Side-chain swaps in a nanobody against TusA

A cysteine, set in a loop just ahead of a helix, was the most distinctive residue of the binding site on the sulfurtransferase TusA from Marinomonas. Beyond it lay helical surfaces rich in leucine and dotted with lysine. All structures and binding outcomes here were computed from predicted complexes, and none was measured.

Target sequence: MLNVQQYDVILDAKEDRCPMPLLKLKLALAKMAVGETICVYATDEGSLKDIPHFLALVGLPLVEQGEQDSIFHFVIRKQES

Starting nanobody: QVQLQESGGGLVQAGGSLRLSCAASAALSRINLVGWYRQAPGKERAAAAAASSSGSTGAADSVKGRFTISRDNAKNTVYLQMNSLKPEDTAVYYCAADLYDNLLPLYWGQGTQVTVSS

Predicted structure:
Amino acid sequence: MLNVQQYDVILDAKEDRCPMPLLKLKLALAKMAVGETICVYATDEGSLKDIPHFLALVGLPLVEQGEQDSIFHFVIRKQES
Amino acid sequence: QVQLQESGGGLVQAGGSLRLSCAASAALSRINLVGWYRQAPGKERAAAAAASSSGSTGAADSVKGRFTISRDNAKNTVYLQMNSLKPEDTAVYYCAADLYDNLLPLYWGQGTQVTVSS
Repeated sequence: MLNVQQYDVILDAKEDRCPMPLLKLKLALAKMAVGETICVYATDEGSLKDIPHFLALVGLPLVEQGEQDSIFHFVIRKQES
Repeated sequence: QVQLQESGGGLVQAGGSLRLSCAASAALSRINLVGWYRQAPGKERAAAAAASSSGSTGAADSVKGRFTISRDNAKNTVYLQMNSLKPEDTAVYYCAADLYDNLLPLYWGQGTQVTVSS
């Protein structure tokens, strides 16, 4: 039995089109404490490029990334910037 | 560094329109992502609309079809056209942007009040 997601913040961007999921993620990250995790849910395929690209540029590794039933998820841990 | 200054807020009757402006102190070519957030009384600040440098735009579900974001590179200004306004759109509206050479922080304007009367 899996409790698949125990995250400090859940960002539901499933009804958003790019670049709205990224805009929402940046606001959420700014409000999070170091060490907290956020899981982003998205359905717009542009997020498959935009979110990992942003994270790579700012040095925040993806903890987890996946897809189920055409819903993408991205797990990020807030680190010292 | 970039400074953002919003204008165009005010009091408007439900069903009316307003156009907000966000003047940037740097050329828009240096901005990767720009957007409008809003914070209603007693609520958290939330994303309303966004535009990327590649030309893609989006709006939150609650304002989709009513709010349109656009950029004017010649004037270094971003606009939010708000149509069919509702009392629940009452909020302080903030412009925010990043820069290509420093993508992590968002730079914020001071905010402009929009009040929609019923």

Residues are numbered sequentially along each chain, not by an antibody scheme, and every swap was in the nanobody. At the start, its Leu33, Tyr37, Ala47 and Ala50 gathered around the target's Leu23. Its third binding loop, CDR3, met the target's Lys26, Leu57 and Val58, while framework Glu44 formed a salt bridge with the target's Lys31.

The first candidate combined Asn32 to Phe with Gly58 to Asn, and it ranked better than the start. In CDR1, Asn32 had made no lasting contact, whereas the phenyl ring lay against the target's Leu22, His53, Phe54 and Leu57, a largely nonpolar patch suited to an aromatic group. In CDR2, Gly58 had only grazed the target, but asparagine rested against its Arg17 and Cys18 and hydrogen-bonded to the Cys18 backbone, as the nanobody's Ser56 now did too. Either swap could have helped, and both entered the running best.

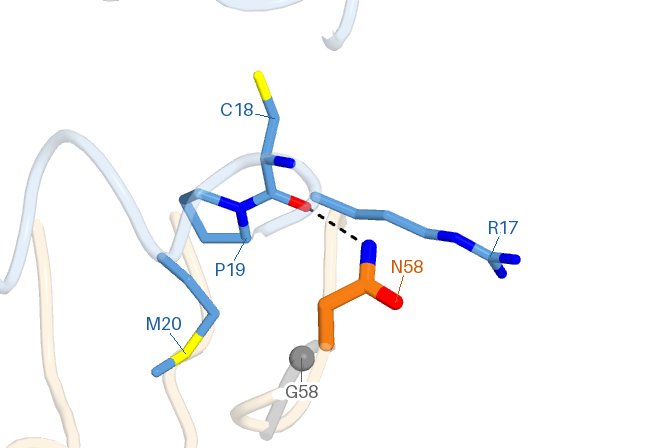
Gly58 to Asn beside the target's Arg17, Cys18, Pro19 and Met20, with the old side chain gray, the new one orange and target residues blue. Only one of the repeated predictions is pictured each time, with dashes for its possible hydrogen bonds; a bond that most other predictions lack is treated as absent in the text.

With Asp98 to Glu and Pro105 to Asp, computed binding went down sharply. Asp98 had formed a salt bridge with the target's Lys26, which Pro105 only brushed. The candidate could not be placed reliably, so its contacts were unknown. A longer acid and the loss of a rigid proline may each have disturbed CDR3.

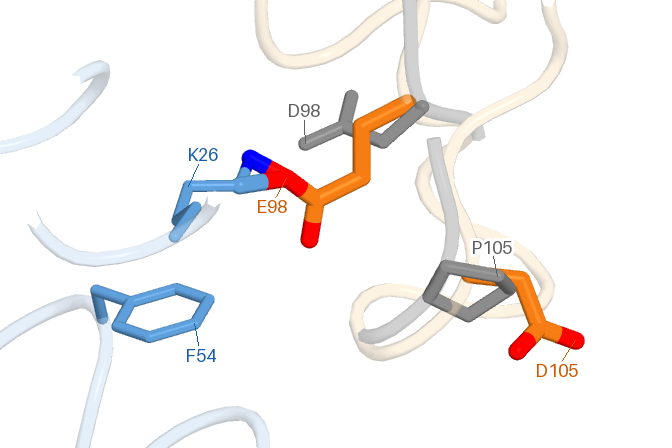
Asp98 to Glu and Pro105 to Asp, with the target's Lys26 and Phe54.

Ser52 to Ala with Leu103 to Pro ranked about level with the running best. Alanine lay against the target's Pro19 just as serine had. Proline kept the backbone hydrogen bond to the target's Lys26 and the contacts with Leu57 and Val58, and also reached Phe54. That addition brought no evident benefit, and neither swap was kept.

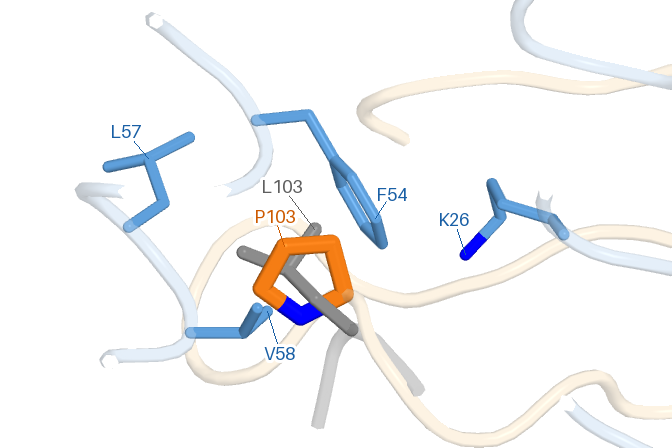
Leu103 to Pro among the target's Lys26, Phe54, Leu57 and Val58.

Pairing Val34 to Met with Leu103 to Pro also left predicted binding essentially unchanged. Neither valine nor methionine at 34 engaged the target steadily. Proline again added a contact with the target's Phe54, while the nanobody's Ala50 lost touch with the target's Pro19. The running best stood.

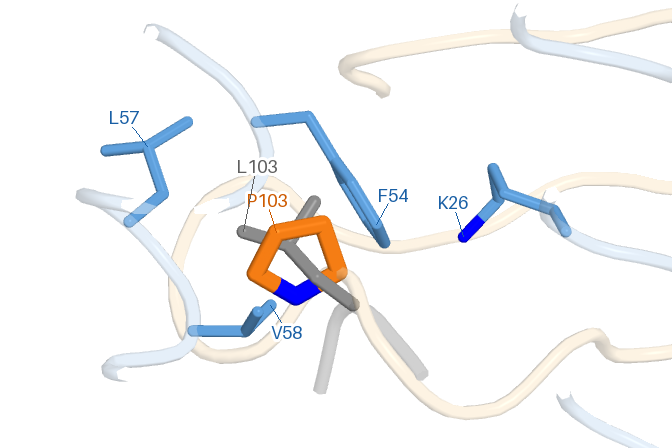
Leu103 to Pro, shown with the target's Lys26, Phe54, Leu57 and Val58.

Ala59 to Val plus Leu103 to Phe was predicted to bind far worse. Valine, like alanine, merely skimmed the target's Met20, and phenylalanine kept leucine's contacts with the target's Lys26, Leu57 and Val58. The added bulk found no new partners, but the contacts did not explain so large a drop.

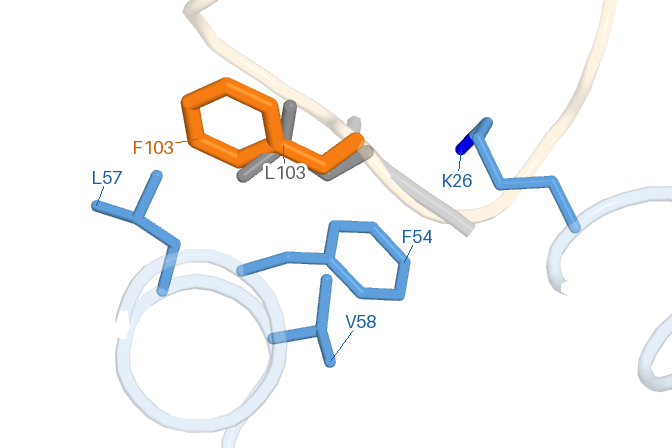
Leu103 to Phe near the target's Lys26, Phe54, Leu57 and Val58.

The next candidate, Leu33 to Pro with Pro105 to Asn, badly underperformed in silico and gave no dependable complex. Leu33 had nestled among the target's Pro19, Leu22, Leu23 and Lys26. Proline has a shorter reach and restricts the backbone, so it may have spoiled that fit, although the change in CDR3 could equally have been responsible.

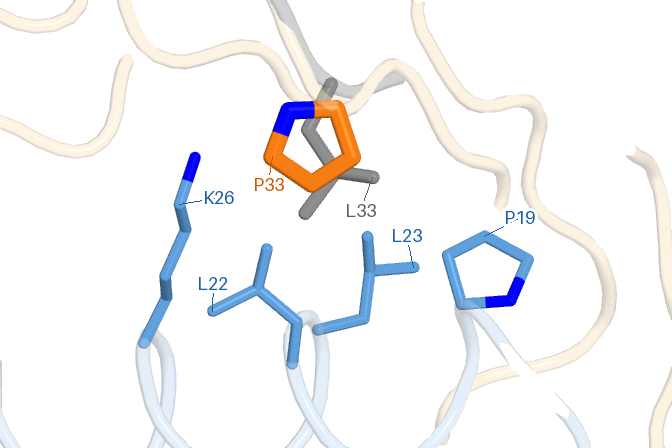
Leu33 to Pro with the target's Pro19, Leu22, Leu23 and Lys26.

Gly35 to Leu and Pro105 to Leu together ranked far worse, with no trustworthy placement. Gly35 had sat at the edge of contact with the target's Leu23. A glycine in such a spot can look like a gap to fill, but its lack of a side chain may have been what left room for the target.

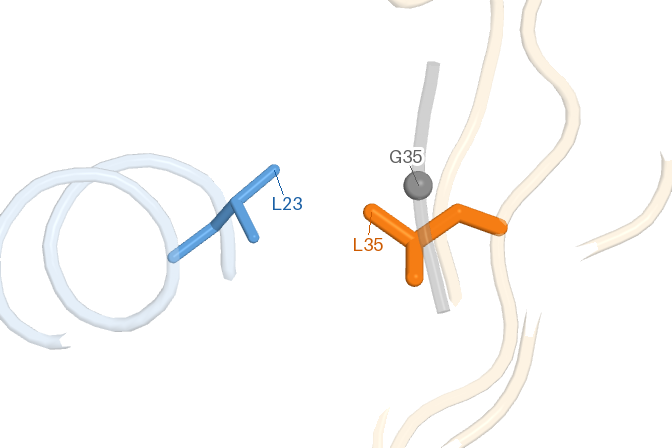
Gly35 to Leu beside the target's Leu23.

Computed binding also fell steeply with Ala50 to Phe and Ala59 to Tyr. Ala50 had touched the target's Pro19 and Leu23, and Ala59 had lain just within reach of Met20. No reliable arrangement emerged. Aromatic rings suit such nonpolar partners chemically, but there may have been too little space where methyl groups had been.

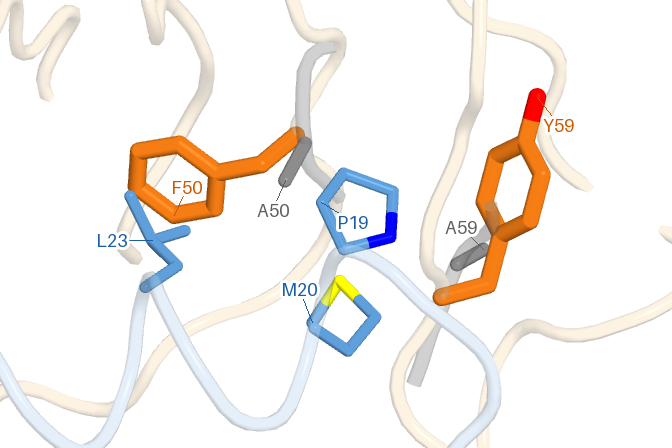
Ala50 to Phe and Ala59 to Tyr, laid onto the earlier design's pose, with the target's Pro19, Met20 and Leu23.

Arg30 to Ser, Asp98 to Thr and Leu103 to Pro were together predicted to boost binding greatly. Position 30 had no stable contact before or after. Threonine replaced the salt bridge to the target's Lys26 with a hydrogen bond and stayed against that side chain, while proline kept leucine's contacts. The nanobody's Leu104 gained a backbone hydrogen bond to Lys26 and its Tyr100 settled against the target's Leu57, although Leu33 left Lys26.

This suggested a better-seated CDR3. Proline at 103 had brought no gain in earlier pairings, so the benefit probably depended on one or both of the other swaps. All three were carried forward in the new running best.

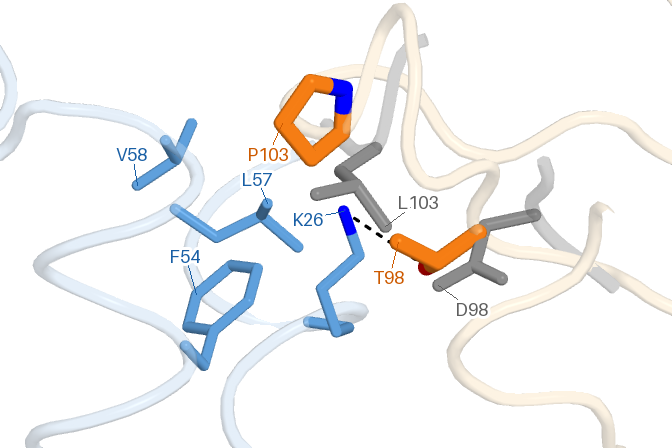
Leu103 to Pro and Asp98 to Thr, with the target's Lys26, Phe54, Leu57 and Val58.

Thr98 to Glu, with the reversal Pro103 to Leu, ranked far worse and left the placement uncertain. The swaps removed threonine's hydrogen-bonding hydroxyl beside the target's Lys26 and the proline beside Leu57 and Val58. Glutamate at 98 had now appeared in two poor candidates, hinting that an opposite charge was not enough to suit this lysine.

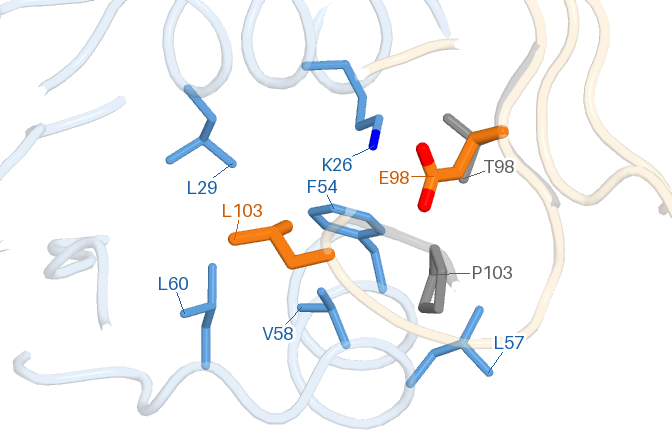
Pro103 to Leu and Thr98 to Glu, laid onto the earlier design's pose, with the target's Lys26, Leu29, Phe54, Leu57, Val58 and Leu60.

Gly35 to Glu combined with Pro103 to Asn was predicted to diminish binding severely, and no credible complex formed in the model. Glutamate would have brought bulk and charge next to the target's Leu23, and asparagine a polar amide to its Leu57 and Val58. Burying polar groups without partners is costly, which may have applied at either position.

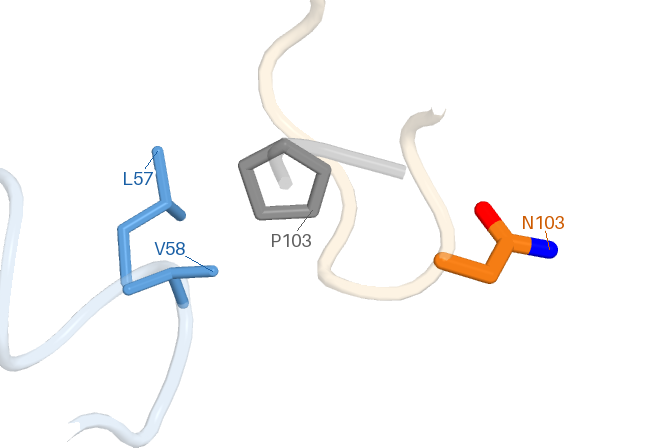
Pro103 to Asn, laid onto the earlier design's pose, with the target's Leu57 and Val58.

A candidate carrying Leu104 to Ile, Pro105 to Gly and Leu106 to Gly ranked far below the running best. Isoleucine kept the backbone bond to the target's Lys26 and the contact with Val58, and added Ser81. Gly105 gained its own backbone bond to Lys26, but Gly106 gave up nearly all of leucine's contact with it. Lost nonpolar cover and a floppier loop plausibly outweighed the additions.

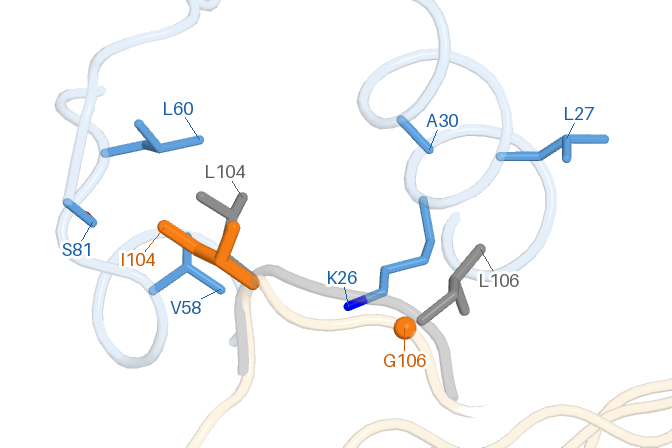
Leu104 to Ile and Leu106 to Gly, with the target's Lys26, Leu27, Ala30, Val58, Leu60 and Ser81.

With Ser52 to Ile and Asn58 to Trp, predicted binding dropped far, and the nanobody found no convincing position. Ser52 had rested on the target's Pro19, and Asn58 had lain against Arg17 while bonding to the Cys18 backbone. Both replacements were larger and may have crowded this loop, and tryptophan lacked asparagine's amide.

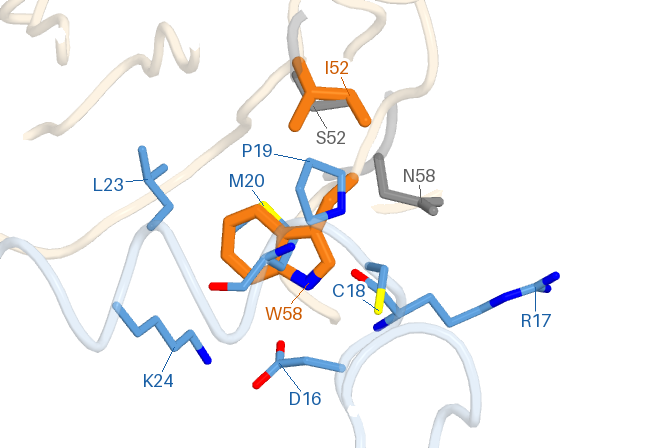
Asn58 to Trp and Ser52 to Ile, laid onto the earlier design's pose, with the target's Asp16, Arg17, Cys18, Pro19, Met20, Leu23 and Lys24.

Ser52 to Ala with Asn102 to Asp outperformed the running best in silico. Alanine preserved the contact with the target's Pro19, and position 102 made no steady contact in either form, so the contacts left the gain unexplained. Since alanine at 52 had been part of a neutral pair earlier, aspartate may have contributed, perhaps through loop shape or longer-range attraction to the target's lysines. Both swaps joined the running best.

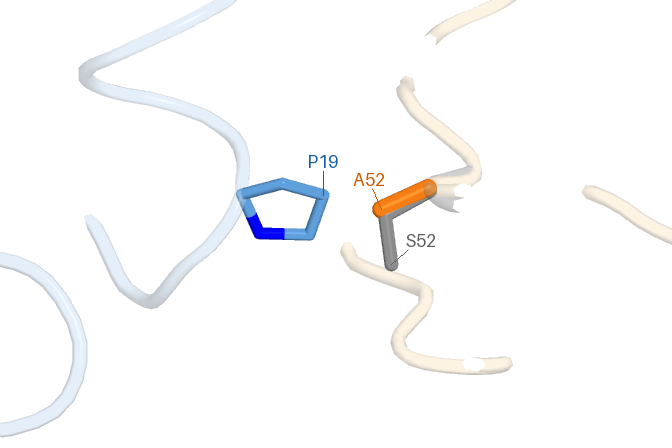
Ser52 to Ala next to the target's Pro19.

Ala50 to Leu alongside Asn58 to Trp was predicted to bind much more weakly, with no dependable placement. Leucine enlarged a side chain already touching the target's Pro19 and Leu23, and tryptophan again displaced the amide by the Cys18 backbone. Crowding was a plausible cause at either site.

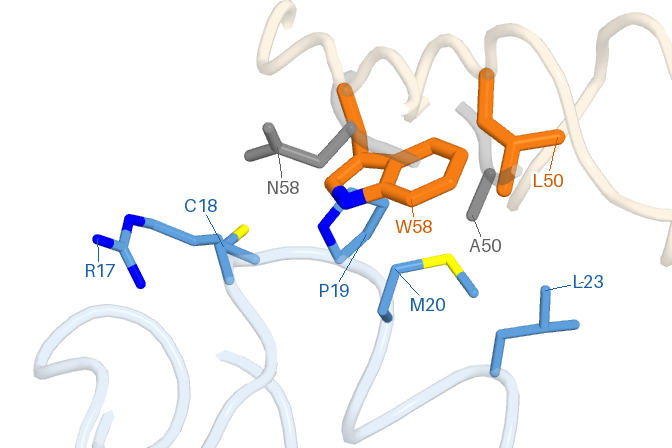
Asn58 to Trp and Ala50 to Leu, with the target's Arg17, Cys18, Pro19, Met20 and Leu23.

Gly35 to Tyr with Pro105 to Leu underperformed heavily in silico and could not be positioned with confidence. The glycine and proline had only lightly touched the target's Leu23 and Lys26, respectively. Every replacement of either had come in a poor candidate, though never alone, suggesting that they mattered for clearance and loop shape.

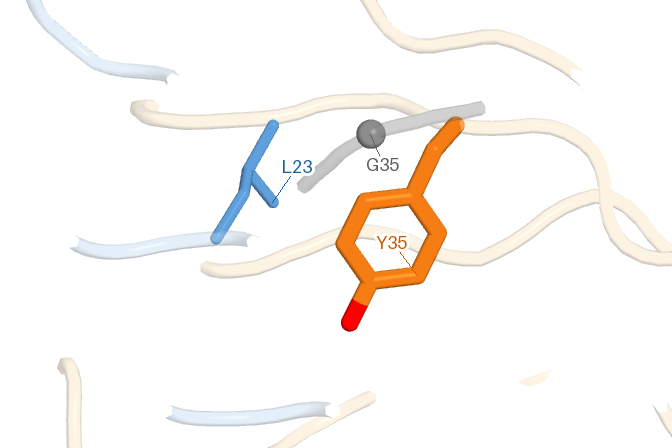
Gly35 to Tyr near the target's Leu23.

For Phe32 to Pro and Leu33 to Thr, computed binding went far down, and the complex was again uncertain. The swaps removed the ring lying on the target's Leu22, His53, Phe54 and Leu57 and the leucine against Pro19, Leu22 and Leu23. The smaller replacements probably could not cover that broad nonpolar surface.

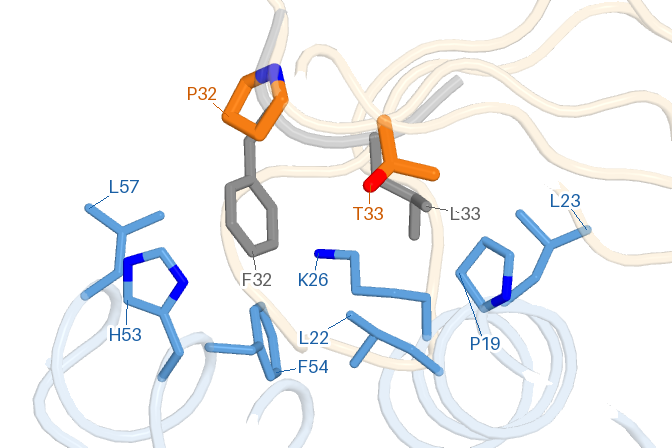
Phe32 to Pro and Leu33 to Thr, laid onto the earlier design's pose, with the target's Pro19, Leu22, Leu23, Lys26, His53, Phe54 and Leu57.

The overall best design carried Arg30 to Ser, Asn32 to Phe, Ser52 to Ala, Gly58 to Asn, Asp98 to Thr, Asn102 to Asp and Leu103 to Pro. It ranked far better than the start, and its interface was predicted with confidence.

Final nanobody: QVQLQESGGGLVQAGGSLRLSCAASAALSSIFLVGWYRQAPGKERAAAAAAASSGSTNAADSVKGRFTISRDNAKNTVYLQMNSLKPEDTAVYYCAATLYDDPLPLYWGQGTQVTVSS

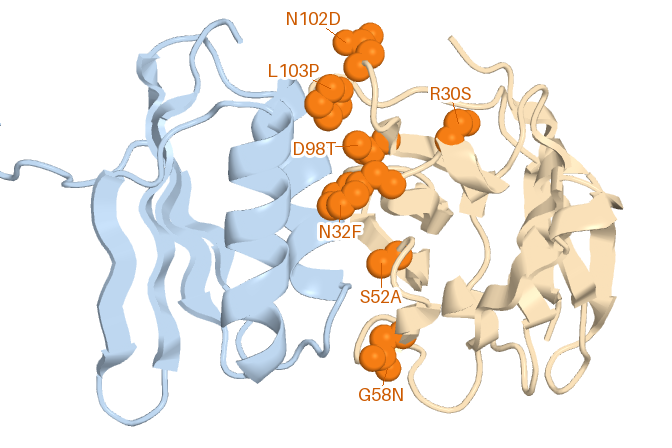
The whole final complex, with the target pale blue, the nanobody pale orange and side chains that differ from the start as orange spheres.

The predictions favored nonpolar cover for the target's helices: an aromatic ring at nanobody position 32 over Leu22, His53, Phe54 and Leu57, leucine at 33 against Pro19, Leu22 and Leu23, and framework Tyr37 and Trp108 on Leu27. Small residues at 35, 50 and 52 appeared to leave room for the target's Pro19 and Leu23. Its Cys18 backbone took hydrogen bonds from compact polar residues, Ser56 and Asn58, and its Lys31 paired with the nanobody's Glu44.

Around the target's Lys26, the favored arrangement was a neutral hydroxyl from Thr98, backbone bonds from Pro103 and Leu104, and cover from Leu106, with Tyr100, Pro103 and Leu104 shielding the target's Leu57 and Val58. Because swaps came in groups, individual verdicts remained inferences, but the predictions argued against enlarging 35, 50, 52 or 59, placing tryptophan at 58 or glutamate at 98, shrinking 32 and 33, and replacing Pro105.